The target was ribosomal RNA small subunit methyltransferase D from Cellvibrionales, or possibly one domain of it.

Target sequence: MKTSNRIRIIGGHWRSRHLRFAPTKSLRPSGDRTRERVFNWLREKIIGAQCIDLFAGSGALAFEALSRGAKSCLAVDNDPQTIGWLRYNSNRLRAQNLTIVESDSCLLVAKPPMQPANIVFLDPPFNTYSITELCQELETQQWLLPEAMIYVESSRTEADLCTPENWMLWRHKITGRVDIRLYRRSGTKP

Starting nanobody, numbered sequentially along the chain: QVQLVESGGGLVQAGGSLRLSCAASGYTGSIKAAGWFRQAPGKEREGVAAMLFILGFTLYADSVKGRFTISRDKGKNTVYLQMDSLKPEDTATYYCAAGTTFSLRDEYDQWGQGTQVTVSS

Predicted starting complex, target first:
């Protein structure tokens, strides 16, 4: 049976619970296999982490992070329907450590945060944002702790990604049309 | 278990100013954002201003940008709306809202009872 507006939480204390999202198709949830891989990569970093999901969509990454023991997560999206469903899912799961932010992520990261993050998820709609500019802004505006992990999901056909020099590509996988990268940040610039 | 109480409303002439306060009491540890909404007779309630506490971000409705300012007293669990250059069309009941979602739309869990603002021409 297929439910096109549902996505499963894979691990952690919400394992097998489902997230609902808007029936219309502006959303592209990460696939189960991709999420499983990403969180296997993050297994030793996720406990107690302060996370940000800059293009939350269905919340698949944000809720998975919290389910697996993240301390907190900011879930950002600029679509009103998406925000409504994020709030619905948060209430159903009683997610006390999720903050939902209706904002454009470019505007959000252009200001420095009060507290930087351990893990940032960058999964924008393909070909809609300059991922390079977002990565540079995260570094310039001090959004990242030393040794922070930055997850980037993009289309294989997008322009080459240029990240700050103090970010080391730590994991990389290309699957079909999707390119996923996990970077580790150094707190010291070259 | 959070209670929100607005104050500071009243009658003011066009061009004047008012400052609304929203005091929160009870269990406030889960509140991450606050907003001000207003409802004029015969109209739907609309968002006016919002603030995300952790980042200090603010949003304003286009109709009040440059005239209204939302702010917060960190120590008093109180959010303010400074309203300057008031116009008759600002006449409405003003509501404070709070919750875990930062938005200009009705995405808040807790609401005050409202305070009346009347702007005479």

Every structure and binding outcome described here was computed, not measured.

## Trial 1: L55A

L55A, in CDR2, was predicted to boost binding greatly and became the incumbent. Leu55 had packed against the target's Leu108, Pro113 and Trp143, which alanine only grazed. However, binder Ile54 gained a backbone hydrogen bond with target Met114, and binder Phe57 reached target Ser103 and Leu107. Binder Tyr108 lost its backbone hydrogen bond to target Arg87. With these neighbors, a smaller side chain may have let CDR2 settle more comfortably.

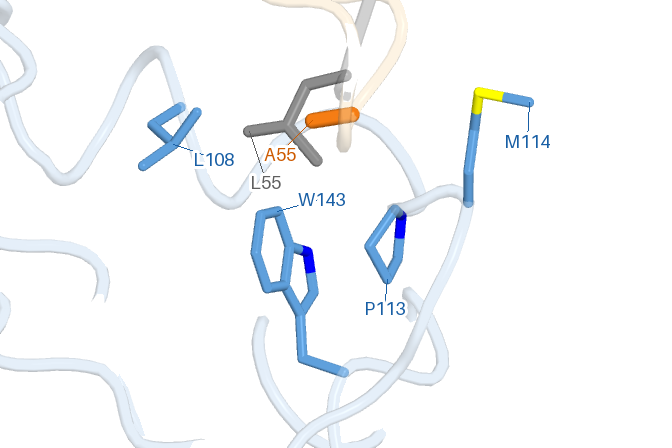
L55A near target Leu108, Pro113, Met114 and Trp143, with the old side chain gray, the new one orange and target residues blue. Dashes in these pictures mark polar contacts in a single prediction; some don't hold up in repeat predictions, and the text doesn't count them.

## Trial 2: F53R, L59N, T101S, R105W

Together, F53R and L59N in CDR2 and T101S and R105W in CDR3 badly underperformed in silico. No reliable complex emerged. Phe53 and Leu59 had been peripheral, but Thr101 had rested on target Arg87 and Ile100, and Arg105 had formed a salt bridge with target Glu102. The CDR3 substitutions thus put more at risk, though none was isolated.

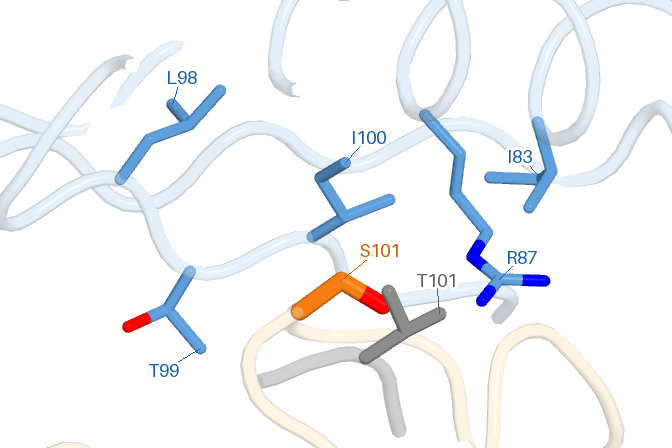
T101S overlaid on the earlier pose, near target Arg87 and Ile100.

## Trial 3: R105N

With R105N alone, predicted affinity was much lower. The model could not place the binder with confidence. Arginine had lain against target Pro80 while pairing with Glu102, and short, neutral asparagine probably lacked both the reach and the charge to do so.

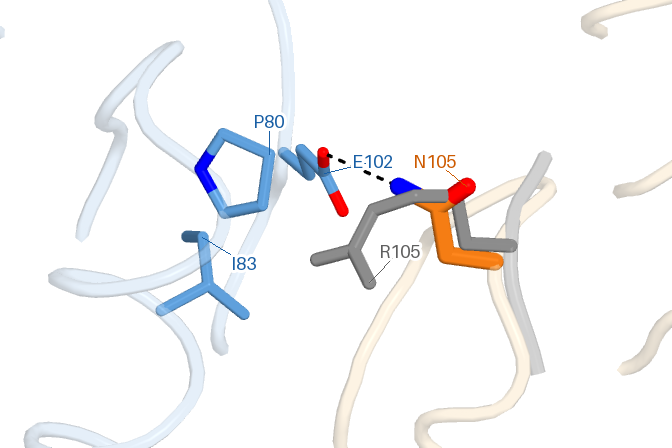
R105N near target Pro80, Ile83 and Glu102.

## Trial 4: F102R

F102R, in CDR3, was predicted to destabilize the complex severely. Phe102 had formed backbone hydrogen bonds with Ile100 and Glu102 on a target strand, while its ring lay on Val101. The variant had no dependable pose, plausibly because a charged side chain suited that nonpolar spot poorly.

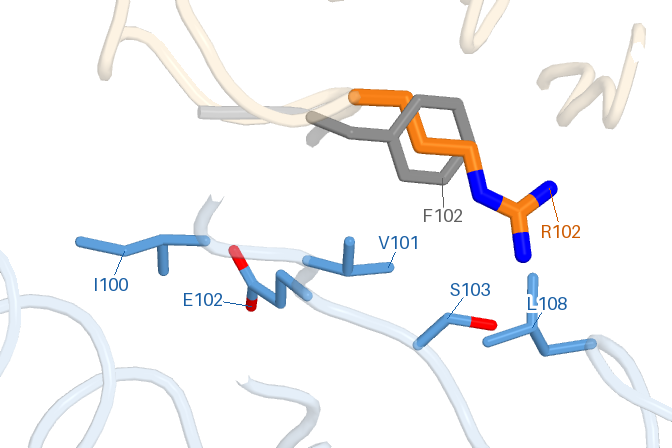
F102R overlaid on the earlier pose, near target Ile100, Val101 and Glu102.

## Trial 5: E107W

The CDR3 variant E107W was expected to be a far weaker binder. Glu107 had packed on the target helix at Ile83 and Arg87 and made a salt bridge with the latter, despite lying near the like-charged Glu102. Tryptophan left the placement uncertain, perhaps because a bulky, neutral ring fitted poorly between charged residues.

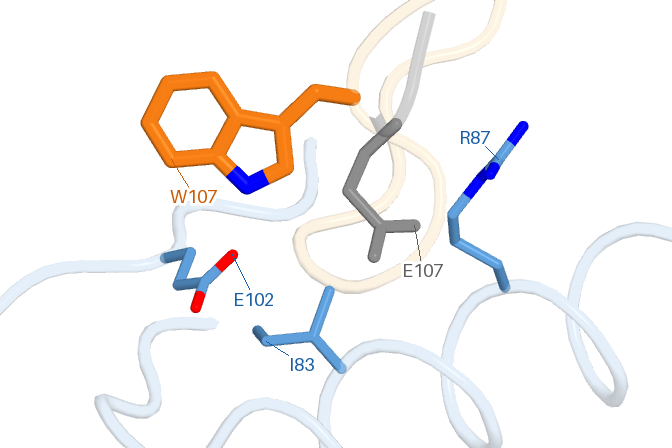
E107W overlaid on the earlier pose, near target Ile83, Arg87 and Glu102.

## Trial 6: L52G, A55L

L52G and A55L, both in CDR2, were predicted to diminish binding sharply. No convincing pose was found. Glycine removed the side chain that had covered target Leu74 and Val101, while leucine reversed the substitution from trial 1. Either could have contributed.

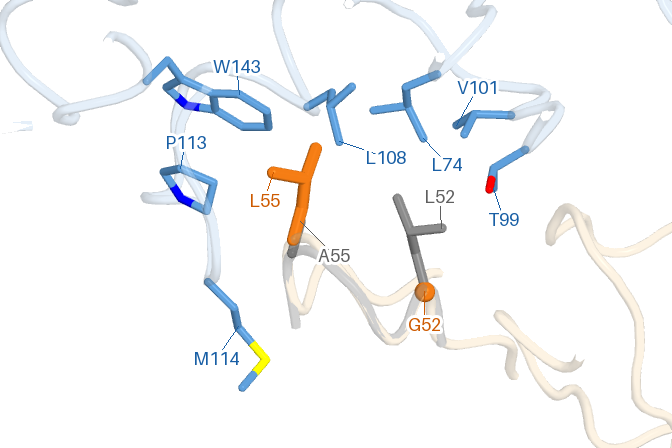
L52G and A55L overlaid on the earlier pose, near target Leu74, Val101, Pro113 and Trp143.

## Trial 7: I54V, E107R

Predicted affinity was higher with I54V and E107R, and both were carried forward. Arg107 formed a salt bridge with target Glu102, which glutamate would have repelled, and hydrogen-bonded to the backbone of Pro80. It still packed on Ile83 and Arg87, and its backbone bonded to Arg87 despite their like charges. Val54 made only light contact and lacked the backbone bond of Ile54 to target Met114.

Elsewhere, binder Lys32 gained a hydrogen bond to the backbone of target Gln96, binder Thr101 gained one to Arg87, and binder Arg105 packed on Glu102. Binder Thr100 lost its backbone bond with target Ile100. The charge reversal was the likelier source of the gain, but it was not tested alone.

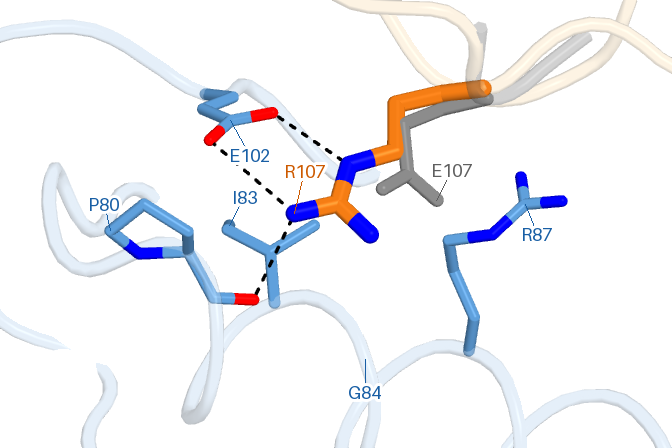
E107R near target Pro80, Ile83, Arg87 and Glu102.

## Trial 8: L52W

L52W underperformed the incumbent in silico by a wide margin. Tryptophan packed on target Leu74 and Thr99 instead of Val101, and binder Phe57 lost contact with target Leu107. The larger ring may have displaced CDR2 from its seat.

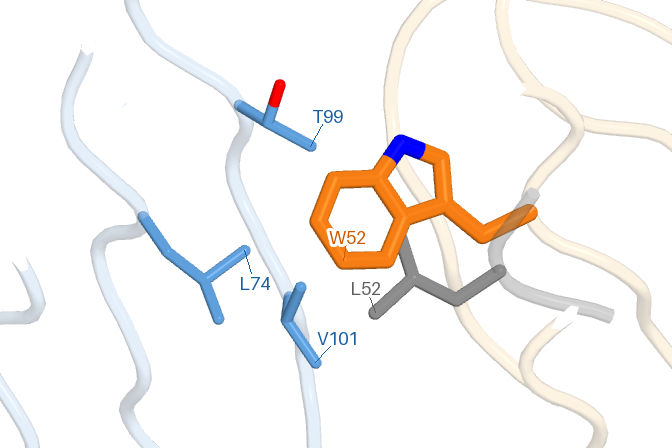
L52W near target Leu74, Thr99 and Val101.

## Trial 9: F102Y

F102Y was predicted to diminish binding greatly. The nanobody adopted a different pose, with Tyr102 against target Gln136 rather than paired with the strand at Ile100 and Glu102. As with arginine, this suggested that the site around Val101 had little tolerance for a polar group, even an added hydroxyl.

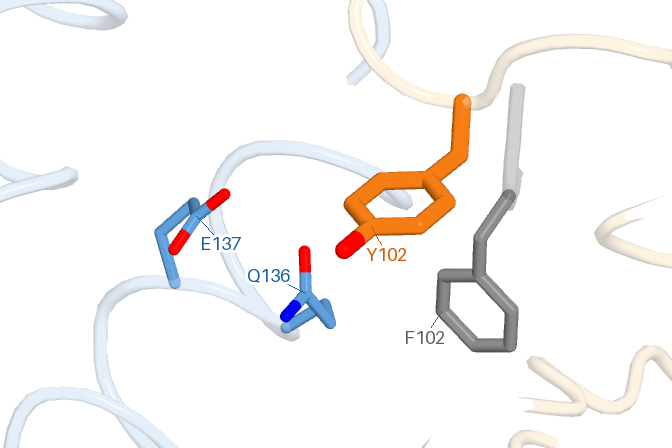
F102Y near target Gln136 and Glu137, with the old binder overlaid on the new pose.

## Trial 10: F102D, R105N

Combining F102D with R105N gave much lower predicted affinity. No trustworthy pose remained. Aspartate replaced the ring on target Val101 with a charge, and asparagine removed the salt bridge to Glu102. Since R105N had already been damaging alone, aspartate's share was unclear.

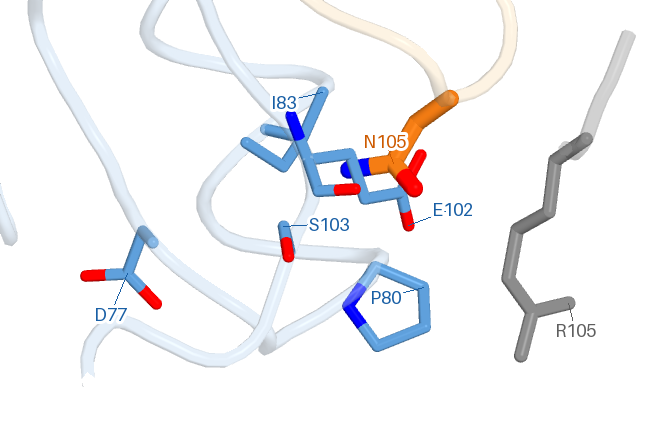
R105N overlaid on the earlier pose, near target Pro80, Glu102 and Ser103.

## Trial 11: A55L, R107F

A55L with R107F was expected to make a much weaker binder. The complex could not be modelled confidently. Phenylalanine could supply neither arginine's salt bridge to target Glu102 nor its hydrogen bond to Pro80, although the added bulk at binder position 55 may also have mattered.

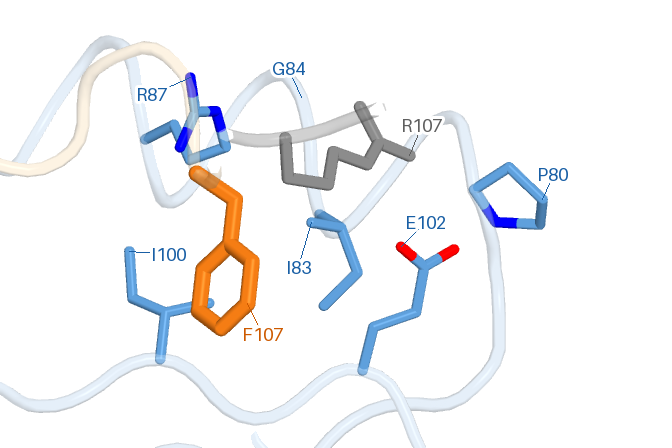
R107F overlaid on the earlier pose, near target Pro80, Arg87 and Glu102.

## Trial 12: T101I, R107S

The pair T101I and R107S was predicted to destabilize the complex substantially. Ile101 still packed on target Arg87 and Ile100 but lacked threonine's hydrogen bond to Arg87. Ser107 kept only the backbone bond to Arg87, giving up Pro80, Ile83 and Glu102. These losses suggested that the helix needed polar partners and reach as well as packing.

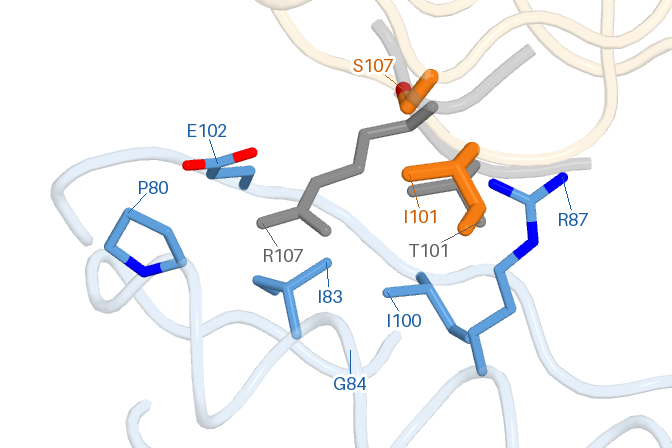
T101I and R107S near target Ile83, Arg87, Ile100 and Glu102.

## Trial 13: L59I, R107M

L59I and R107M fell far short in silico, underperforming the incumbent. The binder's position was left unresolved. Leu59 had only skimmed the target, so suspicion fell mainly on methionine, which offered much of arginine's length but no charge for target Glu102.

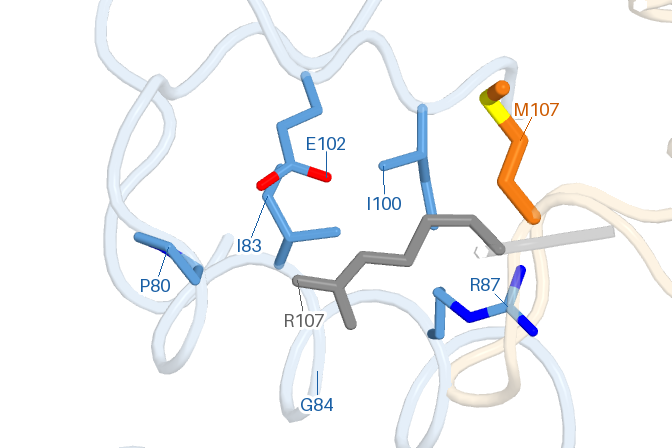
R107M overlaid on the earlier pose, near target Ile83, Arg87 and Glu102.

## Trial 14: A55L, F57L, D106L, R107N

Predicted affinity was far lower with A55L, F57L, D106L and R107N. Leu55 packed on target Leu74 and Pro113, but Leu57 merely brushed Leu108 and Lys111, giving up phenylalanine's packing on Ser103, Leu107 and Leu108. Binder position 106 made no lasting contact before or after. Asn107 kept only packing on target Arg87, and binder Lys32 lost its bond to Gln96. Losses in several loops probably outweighed the added packing.

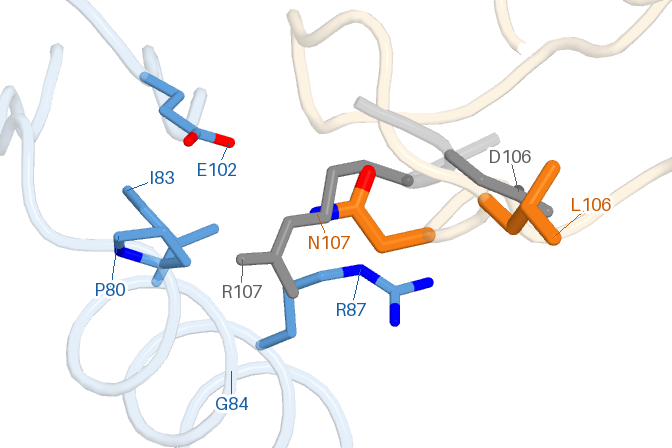
D106L and R107N near target Pro80, Arg87 and Glu102.

## Trial 15: A55L, F57I, T58G, D109N

A55L, F57I, T58G and D109N were together predicted to stabilize the complex, and all were kept. Leu55 packed on target Leu74, Pro113, Gln115 and Trp143 and made a backbone hydrogen bond with Met114. Ile57 left Ser103 and Leu107 but packed on Leu108, Lys111 and Trp143. Gly58 bonded through its backbone to Lys111, which threonine had scarcely reached. In CDR3, Asn109 gave up aspartate's salt bridge with target Arg87.

No substitution could be credited alone. Leucine at 55 may have fitted better than in the starting design because its neighbors had changed.

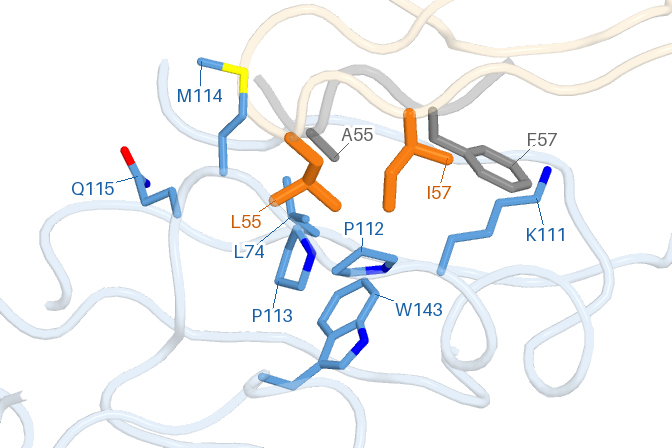
A55L and F57I near target Leu74, Lys111, Pro113, Met114 and Trp143.

## The final design

The trial 15 design was the best overall, with a confidently modelled interface and much higher predicted affinity than the start. It carried I54V, F57I, T58G, E107R and D109N, with Leu55 restored.

Final sequence: QVQLVESGGGLVQAGGSLRLSCAASGYTGSIKAAGWFRQAPGKEREGVAAMLFVLGIGLYADSVKGRFTISRDKGKNTVYLQMDSLKPEDTATYYCAAGTTFSLRDRYNQWGQGTQVTVSS

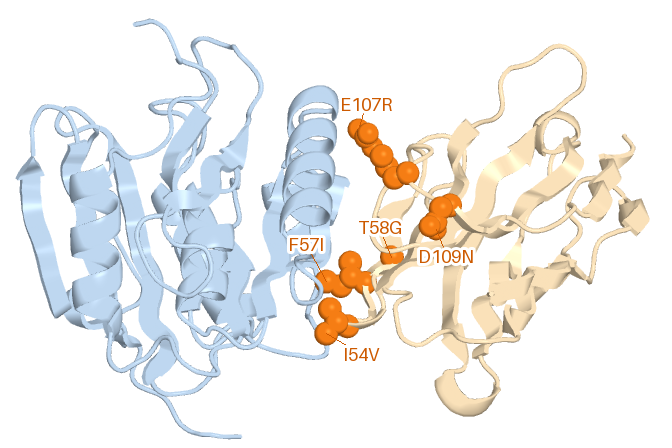
The final complex, with the target pale blue, the binder pale orange and side chains that differ from the start as orange spheres.

## What this target wants

In CDR3, the predictions favored phenylalanine at 102, covering target Val101 while its backbone paired with the strand. They also favored Arg105, Arg107 and Ser103 around target Glu102, and Thr101 as a hydrogen-bond partner for Arg87. The evidence for Phe102 and Arg105 was the most direct, since Arg107 and Thr101 were only replaced in combinations and Ser103 was never varied.

In CDR2, they favored medium-sized aliphatic side chains: Leu52 on target Val101, and Leu55 and Ile57 around Trp143, with backbone bonds from positions 55 and 58 to target Met114 and Lys111. The preferred size at 55 appeared to depend on its neighbors. In CDR1, the unvaried Lys32 bonded to the backbone of target Gln96 and Leu98.

The predictions argued against polar or charged side chains at binder position 102, neutral ones at 105 or 107, and tryptophan or possibly glycine at 52.